Substitutions in a nanobody against a TorF family putative porin

The target, a TorF family putative porin from unclassified Phenylobacterium: MKLKSPAPPCGLLLALAAGLLPTGVQAQSSRGGLFSSVWLTSDYRYQGVSSSDGNPALQAYVHWWRPDGFYAGLFATQVDFDDPGDTSYELDLYGGKTFDLKDGKTRLTLEAMFTAFPNEHVWGPTYNFVQFKAAARRAEGPWALTAATSFVPEASYGSGEAWRLEGEAAYALRPALTLKAGVGRRWIEHGHDRTYWNLGAVATWKKLSFELRYEDTDLGPAQCGFTDWCDPGLIGTLRVDLPPLM

The starting nanobody, numbered sequentially along its chain: QVQLVESGGGLVQAGGSLRLSCAVSGRTFSAATMGWFRQAPGKEREFVAGINWNGVMTYVADSAKGRFTISRDNAKNSVYLQMDSLKPEDTALYYCAALVTLIDTFNPEPEAYDYWGQGTQVTVSS

A model of the two together, with the target as the first chain:
């Protein structure tokens, strides 16, 4: 099983700085913001495969952004790999930059993320890894399409290089209701390549949101150590956005 | 602190056009949904249009679909509402609002929004 991808908050993941020292917009560059939320998901899935042994997971998200498009954040989640060391939580530290094109409809993103499992006690290589991602998102009215590619120089547990290509479509059917569909493929040096996909909807009410999401992969039981982690899943996630801090 | 300032309101004849602006100062919202609401006398505030700065998606309420367009200008930290083919029913006080969120949805409920402007009056004569 592979331990990657913070639950992407609906197209908010991604960007790493290409311009390390942006110049120019001094009046706006000092006025970033801070956002946080707490989530409860019925099953934490990573690229279609459960990372919580099919059990609910408590999750938290803190995101800081700057006017010039730089951002950084932290995502934390419970995990359960049924491993001898009882690895129980994951921390993702990420940073990046967004670039808005002149058409007002396209956003490019570069991001780096370090994923750690601080209480891991594995026999062998660490679960920890670094990921680099580039993405483009284009919107026309209530539609948005996102394409992303990712590179992992050394995947979790010594699995070697990995590449990922993903696409997502979103459609705002109602102001408080957005439909989403996604597909991705990961190639990995020492392990099973996988194709994964999902269909879902997000509904909002005040500071609450609820997502219902169907996820599946092309992996069978033998590729998941005869666990049910690769079975199709219907996953509910409740999110509570906290008041802005800064 | 954070301020939202609407401008561009006024008196216009039915069938005419206006462009409302919402200038944001004190903070930029790369992780926010910006919304336009309106309130006619004796009515509750209603959602008119939204733009998701994070996803650049837009939504326009059914009452204004095809007539109103929402857009943004990141360099000016501003959001715009272009209102065409105005009707007397569009007469209202128009508010700009910001909702800090990481979700690719919009929210028609005023109570969800974190910051509000003071409003700009639009009056459409018949």

All the structures and binding outcomes here came from a model, and none was measured.

Step 1. Relative to the parent (the best design so far, here the starting nanobody), V to T at position 56 with Y to Q at position 59 made the predicted interaction much weaker. Both positions are in CDR2, where V56 had rested against the target's K105 and A139, and Y59 against its A172, R174 and P175. The variant could not be placed reliably, so its contacts are unknown. Both substitutions traded nonpolar surface for polar groups, which may have suited these patches poorly.

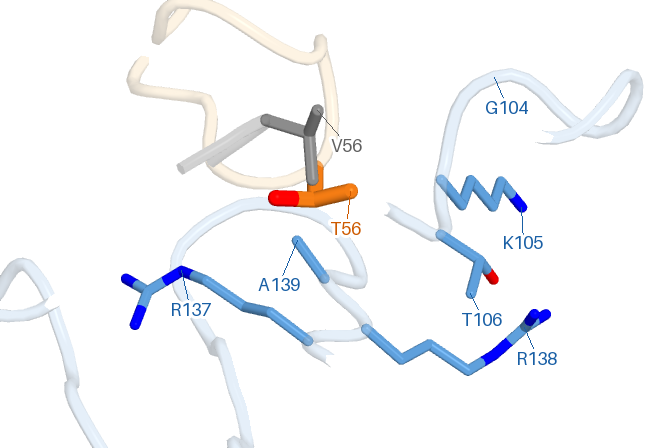
V to T at position 56, overlaid on the parent's pose near target K105 and A139, with the old side chain gray, the new one orange and target residues blue. Here and below, any dashes link polar atoms that lie close in one sampled model; the text counts only contacts that most of the models share.

Step 2. With I to K at position 103 and F to S at position 106, both in CDR3, predicted binding came out far weaker than the parent's. I103 had lain against the target's R239, while F106 had covered target A172 and P175 and made a backbone hydrogen bond to T204. No dependable arrangement emerged for the variant. Lysine beside an arginine risks repulsion, and serine cannot cover what a phenyl ring does, so either could have been responsible.

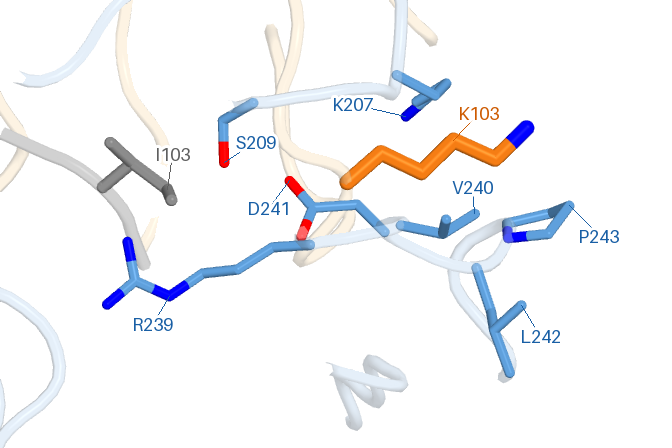
I to K at position 103, overlaid on the parent's pose near target S209, R239 and D241.

Step 3. Judged against the parent, the variant with T to S at position 58 and I to V at position 103 had a modelled hold that was neither firmer nor looser. In CDR2, S58 kept the hydrogen bond to target G141, which joins two backbones and needs no particular side chain. V103 still touched target R239, although the binder's F106 lost its bond to T204. Trimming a carbon from each side chain seemed tolerable, but the starting design remained the parent.

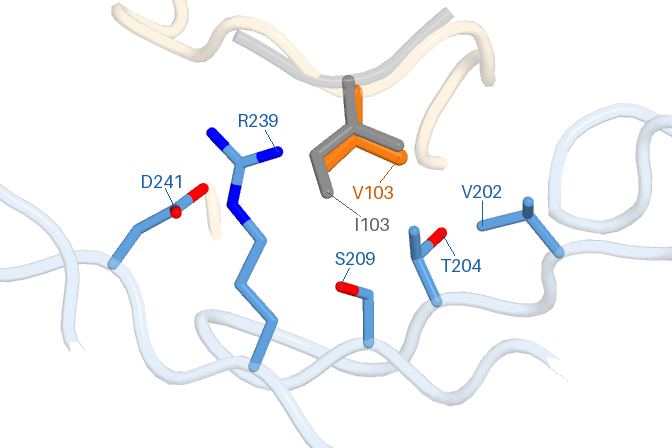
I to V at position 103, with target T204, R239 and D241.

Step 4. T to G at position 58 with Y to R at position 59 was a large predicted regression from the parent. The model found no trustworthy docking, so the fate of the backbone bond to target G141 is unknown. Glycine may have made CDR2 too flexible, and arginine put a positive charge where Y59 had lain against the target's own R174.

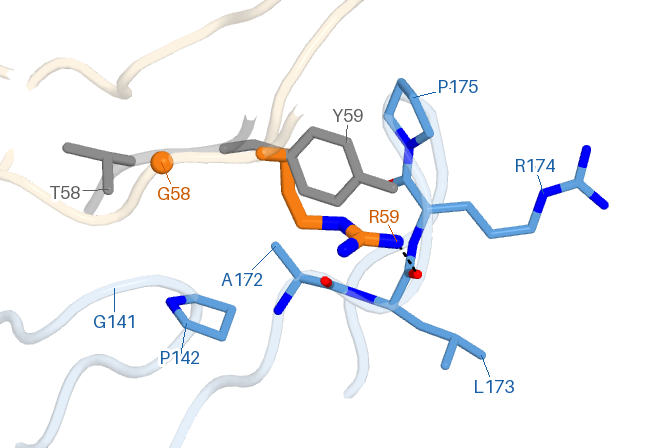
Y to R at position 59 and T to G at position 58, with target G141, A172, R174 and P175.

Step 5. Relative to the parent, G to Q at position 26 with N to Y at position 54 made the predicted interaction stronger. In CDR1, G26 had made no consistent contact, whereas Q26 reached the target's loop residue P67. The binder's neighboring R27 also settled against target G32 and G33 and gained a backbone hydrogen bond to W65. In CDR2, N54 had made a backbone bond to target R107, while Y54 instead lay against target L13 and hydrogen-bonded to its backbone. The binder's N74 lost its bond to target D100. The added contact area probably outweighed the losses, though neither substitution was tested alone. This variant became the parent.

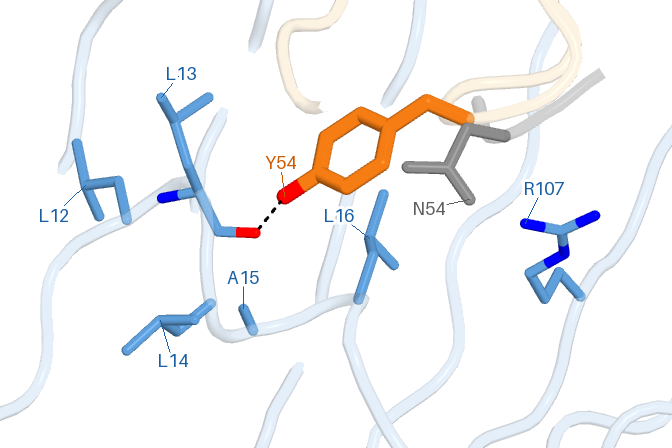
N to Y at position 54, with target L13 and R107.

Step 6. With Y to W at position 59 and V to R at position 100, predicted binding came out far weaker than the parent's. W59 kept target P175 but lost A172 and R174. In CDR3, V100 had nestled against target F35, W65 and P244, whereas R100 lost F35 and only grazed the other two and their neighbors. The binder shifted, and the CDR1 contacts of Q26 with target P67 and of R27 with G32 and G33 disappeared. A long, charged side chain was probably a poor match for that hydrophobic patch.

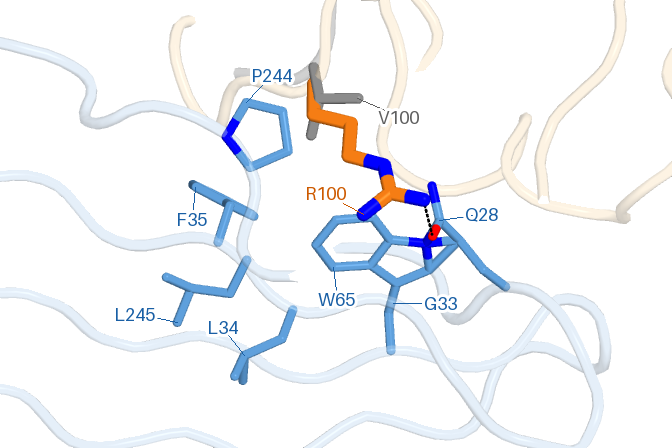
V to R at position 100, with target F35, W65 and P244.

Step 7. Judged against the parent, the variant with W to S at position 53 and L to Y at position 102 had a looser modelled hold. In CDR2, S53 retained the backbone bond to target R107 but lost the tryptophan's packing against D100 and R107. In CDR3, Y102 touched target F35 and H63 as leucine had, but no longer Y61. The binder's N74 regained target D100 and R27 took over P67 from Q26, while losing G32 and G33. Reduced packing at either substituted site could explain the decline.

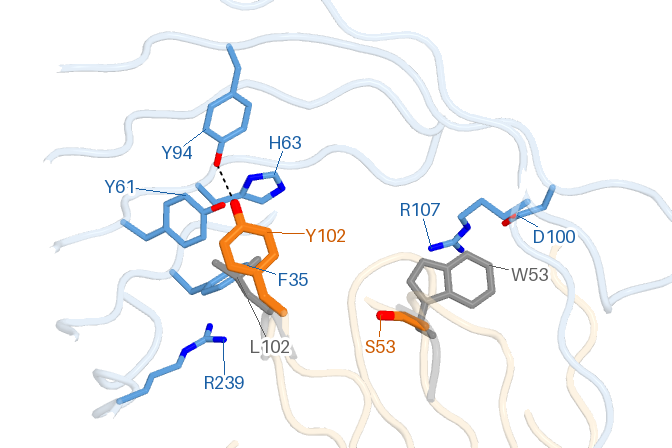
L to Y at position 102 and W to S at position 53, with target F35, Y61, H63, D100 and R107.

Step 8. T to V at position 101 with D to E at position 104, both in CDR3, was a predicted regression from the parent. Valine resembles threonine in shape but lacks the hydroxyl, so the hydrogen bond to target D241 became a simple touch. D104 had formed salt bridges with target R137 and K180 while sitting near the like-charged E168. E104 kept R137, lost K180, added a backbone bond to T178 and remained near E168. The binder moved, gaining backbone bonds to target R107 and P175 but shedding the same CDR1 contacts as in step 6. Leaving target D241 without its hydroxyl partner was one plausible cost.

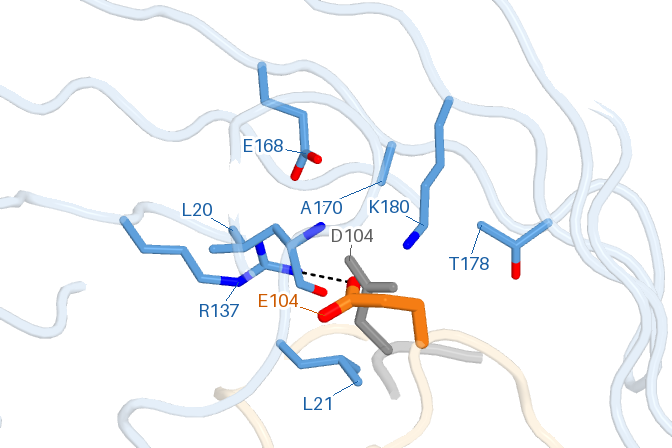
D to E at position 104, with target R137, E168, T178 and K180.

Step 9. Relative to the parent, S to T at position 30 with T to E at position 105 made the predicted interaction weaker. In CDR1, S30 had hydrogen-bonded to target W65 and touched P67, while T30 merely brushed target G24 and V25. In CDR3, E105 stayed against target V202 and T204 and added salt bridges to K180 and R239. However, the binder was displaced, and its Q26 and R27 again lost contacts. The new charge pairs apparently did not make up for the disruption around CDR1.

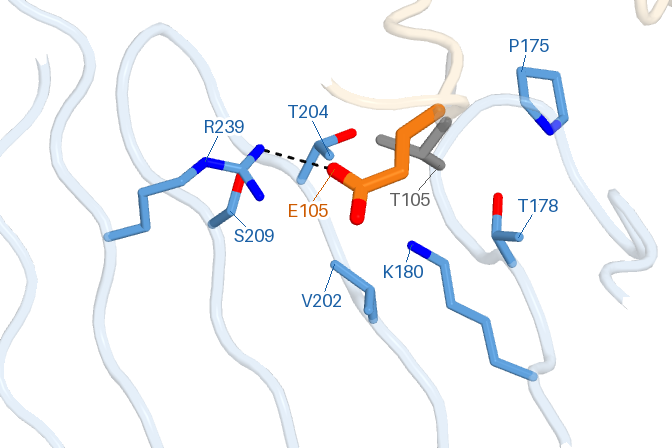
T to E at position 105, with target K180, V202, T204 and R239.

Step 10. With Y to D at position 54 and F to V at position 106, predicted binding came out far weaker than the parent's. The model could not settle on a complex. Both rings were gone, Y54 from target L13 and F106 from target A172 and P175. Together with step 2, this suggested that position 106 needs a broad hydrophobic side chain, though each replacement came with a second substitution.

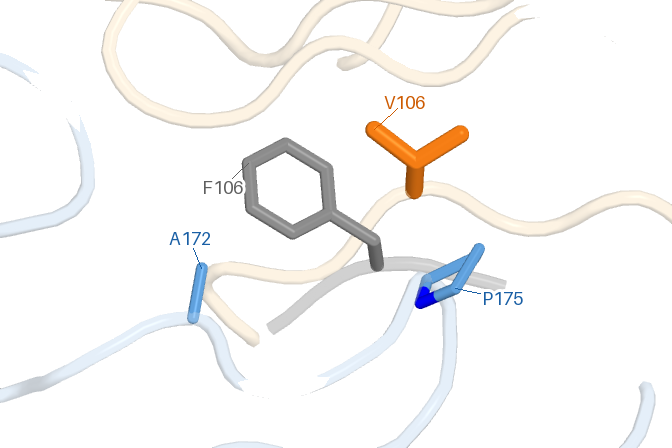
F to V at position 106, with target A172 and P175.

Step 11. Judged against the parent, the variant with Y to W at position 59 and T to L at position 105 had a much looser modelled hold. L105 kept target V202 and T204 and added T178, but W59 again touched only P175. The binder changed position, with Y54 reaching target R137 while R27 lost its packing on W65 and W53 lost D100. The repeat of step 6 suggested that tryptophan cannot lie across target A172 and R174 as tyrosine does.

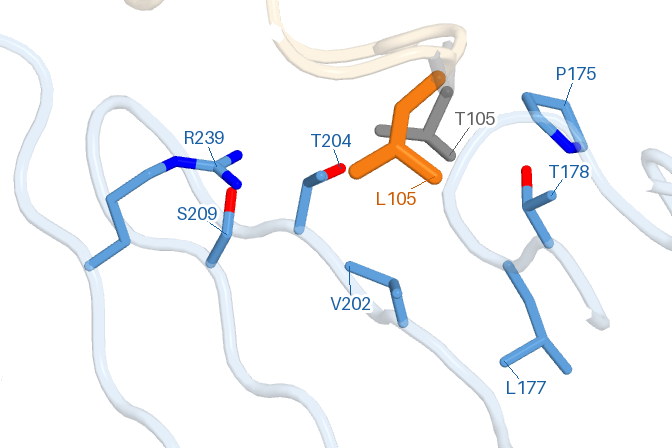
T to L at position 105, with target T178, V202 and T204.

Step 12. Y to M at position 54 with L to Y at position 102 was a large predicted regression from the parent. M54 touched target G19 in place of the packing and hydrogen bond at L13. Y102 lost target H63, kept F35 and Y61, reached W39 and R239, and hydrogen-bonded to S37. Meanwhile, the binder's R27 and S30 both lost their bonds to target W65. As in step 7, tyrosine at 102 came with lost CDR1 contacts, so its bulk may have disturbed the neighboring fit.

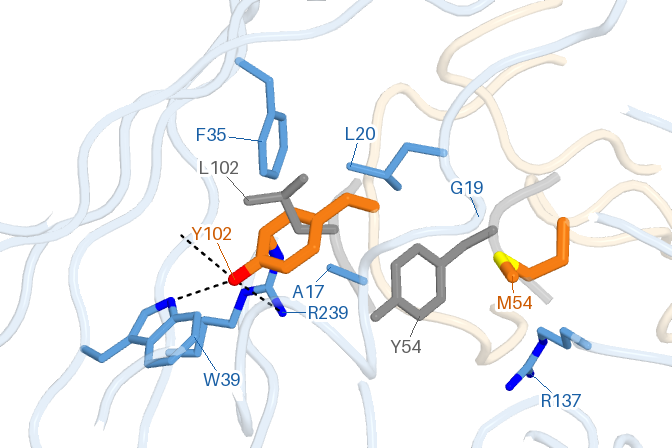
L to Y at position 102 and Y to M at position 54, with target G19, F35, W39 and R239.

Step 13. Relative to the parent, I to V at position 103 with T to F at position 105 made the predicted interaction weaker. V103 still met target R239, and F105 added target S209 to V202 and T204. Elsewhere, the binder's R27, S30 and E109 lost their packing against target G32, P67 and K206, respectively. Since valine had been tolerated in step 3, albeit in a different background, the bulky phenylalanine was the likelier cause.

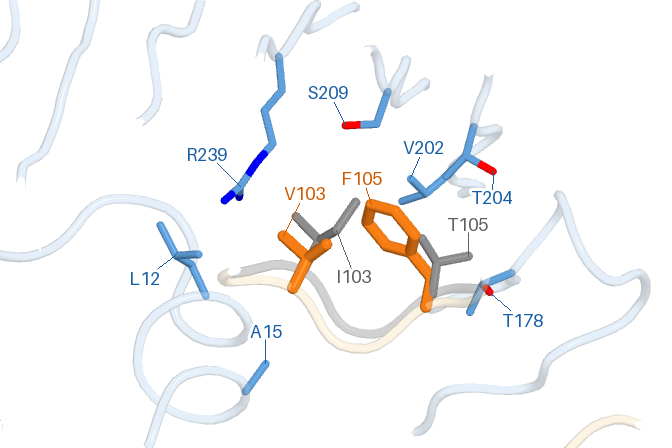
T to F at position 105 and I to V at position 103, with target V202, T204, S209 and R239.

Step 14. With T to L at position 101 and P to L at position 108, predicted binding came out far weaker than the parent's. No credible placement was found. Leucine could not supply T101's hydrogen bond to target D241. P108 had sat against the target's loop residues P175 and A176, and its rigid ring may also have helped shape CDR3.

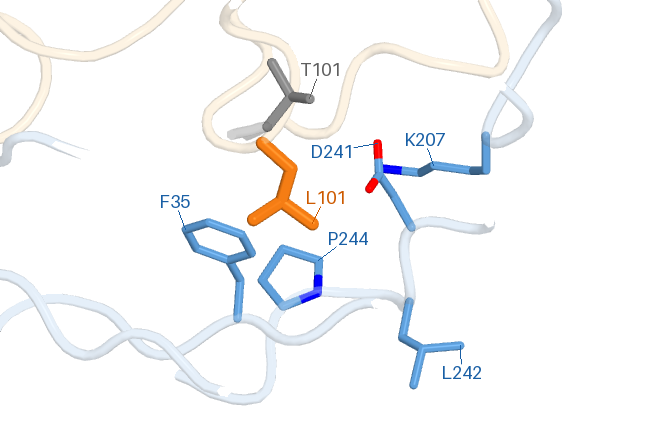
T to L at position 101, with target F35, D241 and P244.

Step 15. Judged against the parent, the variant with P to L at position 108 and E to D at position 111 had a much looser modelled hold. Its position on the target was again uncertain. In CDR3, E111 had lain against target K206, and aspartate kept the charge with a shorter reach. That was the milder change, and step 14 shared the leucine, so suspicion fell mainly on losing the proline.

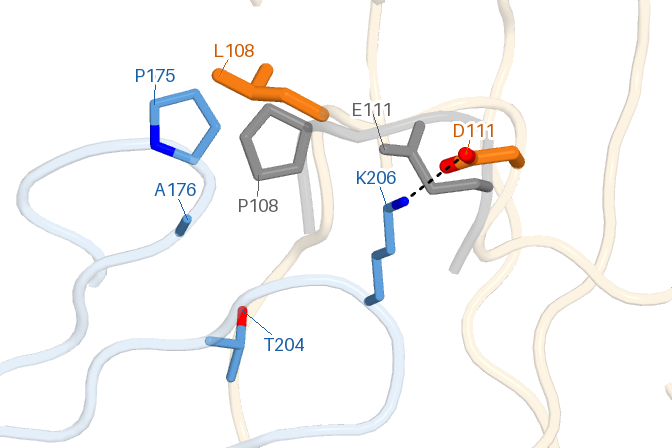
P to L at position 108 and E to D at position 111, with target P175, A176 and K206.

Step 16. V to P at position 56 with D to L at position 104 was a predicted improvement on the parent. V56 had touched only target K105 in this parent, and P56 reached A139 too. L104 gave up the salt bridges to target R137 and K180 and only skimmed R137, A144, A170 and T178. The binder's N107 gained a backbone bond with target P175, while W53, L102 and E109 lost their packing against target D100, Y61 and K206, respectively. The contacts alone did not explain the gain. Proline may have stiffened CDR2, and leucine may have helped by removing a negative charge near target E168. Both substitutions were kept.

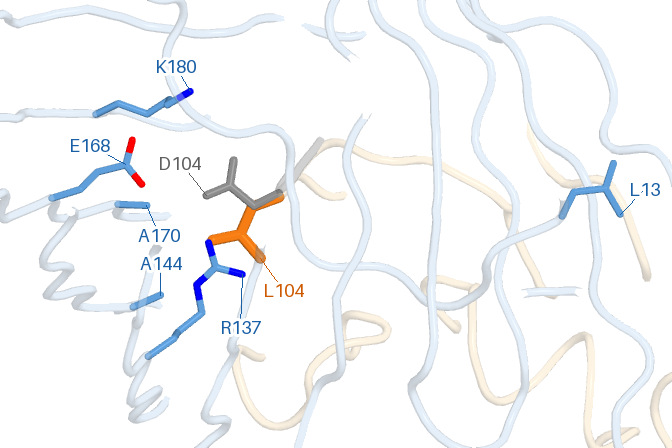
D to L at position 104, with target R137, A144, E168, A170 and K180.

The best design overall came from step 16 and carried Q26, Y54, P56 and L104. Its interface was modelled with confidence, and it was predicted to bind far better than the start.

Final sequence: QVQLVESGGGLVQAGGSLRLSCAVSQRTFSAATMGWFRQAPGKEREFVAGINWYGPMTYVADSAKGRFTISRDNAKNSVYLQMDSLKPEDTALYYCAALVTLILTFNPEPEAYDYWGQGTQVTVSS

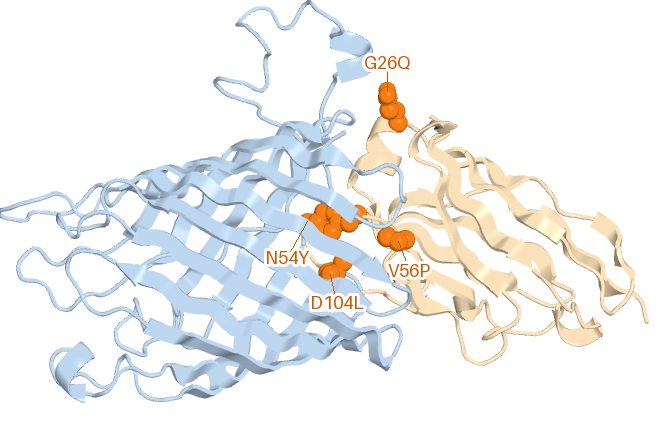
The final complex, with the target pale blue, the binder pale orange and the side chains that differ from the start as orange spheres.

The predictions favor a binder that covers the target's nonpolar patches with closely fitting side chains, though the paired substitutions make single-position lessons tentative. Around target A172 and P175, that means aromatic Y59 and F106, with P108 against P175 and A176, and the untested M57 spread over the neighboring strands. Around target F35, H63 and W65, they favor modest aliphatic residues, V100 and L102. Isoleucine or valine suits position 103, and threonine suits both 101, for its bond to target D241, and 105, where every larger residue came in a weaker variant.

They also favor keeping the binder's Q26, R27 and S30 against the target's W65 and P67 region, and position 58's backbone paired with target G141. Proline at 56 with leucine at 104 did better than valine with aspartate. Tyrosine at 54 appeared in the best designs, although it had no steady contact in the final one.

The changes to avoid, on these predictions, are replacing the binder's Y59, F106 or P108, putting a positive charge at 100 or 103, removing the hydroxyl at 101, and adding bulk at 102 or 105. Extra local contacts, even salt bridges, did not pay off in variants that also loosened CDR1.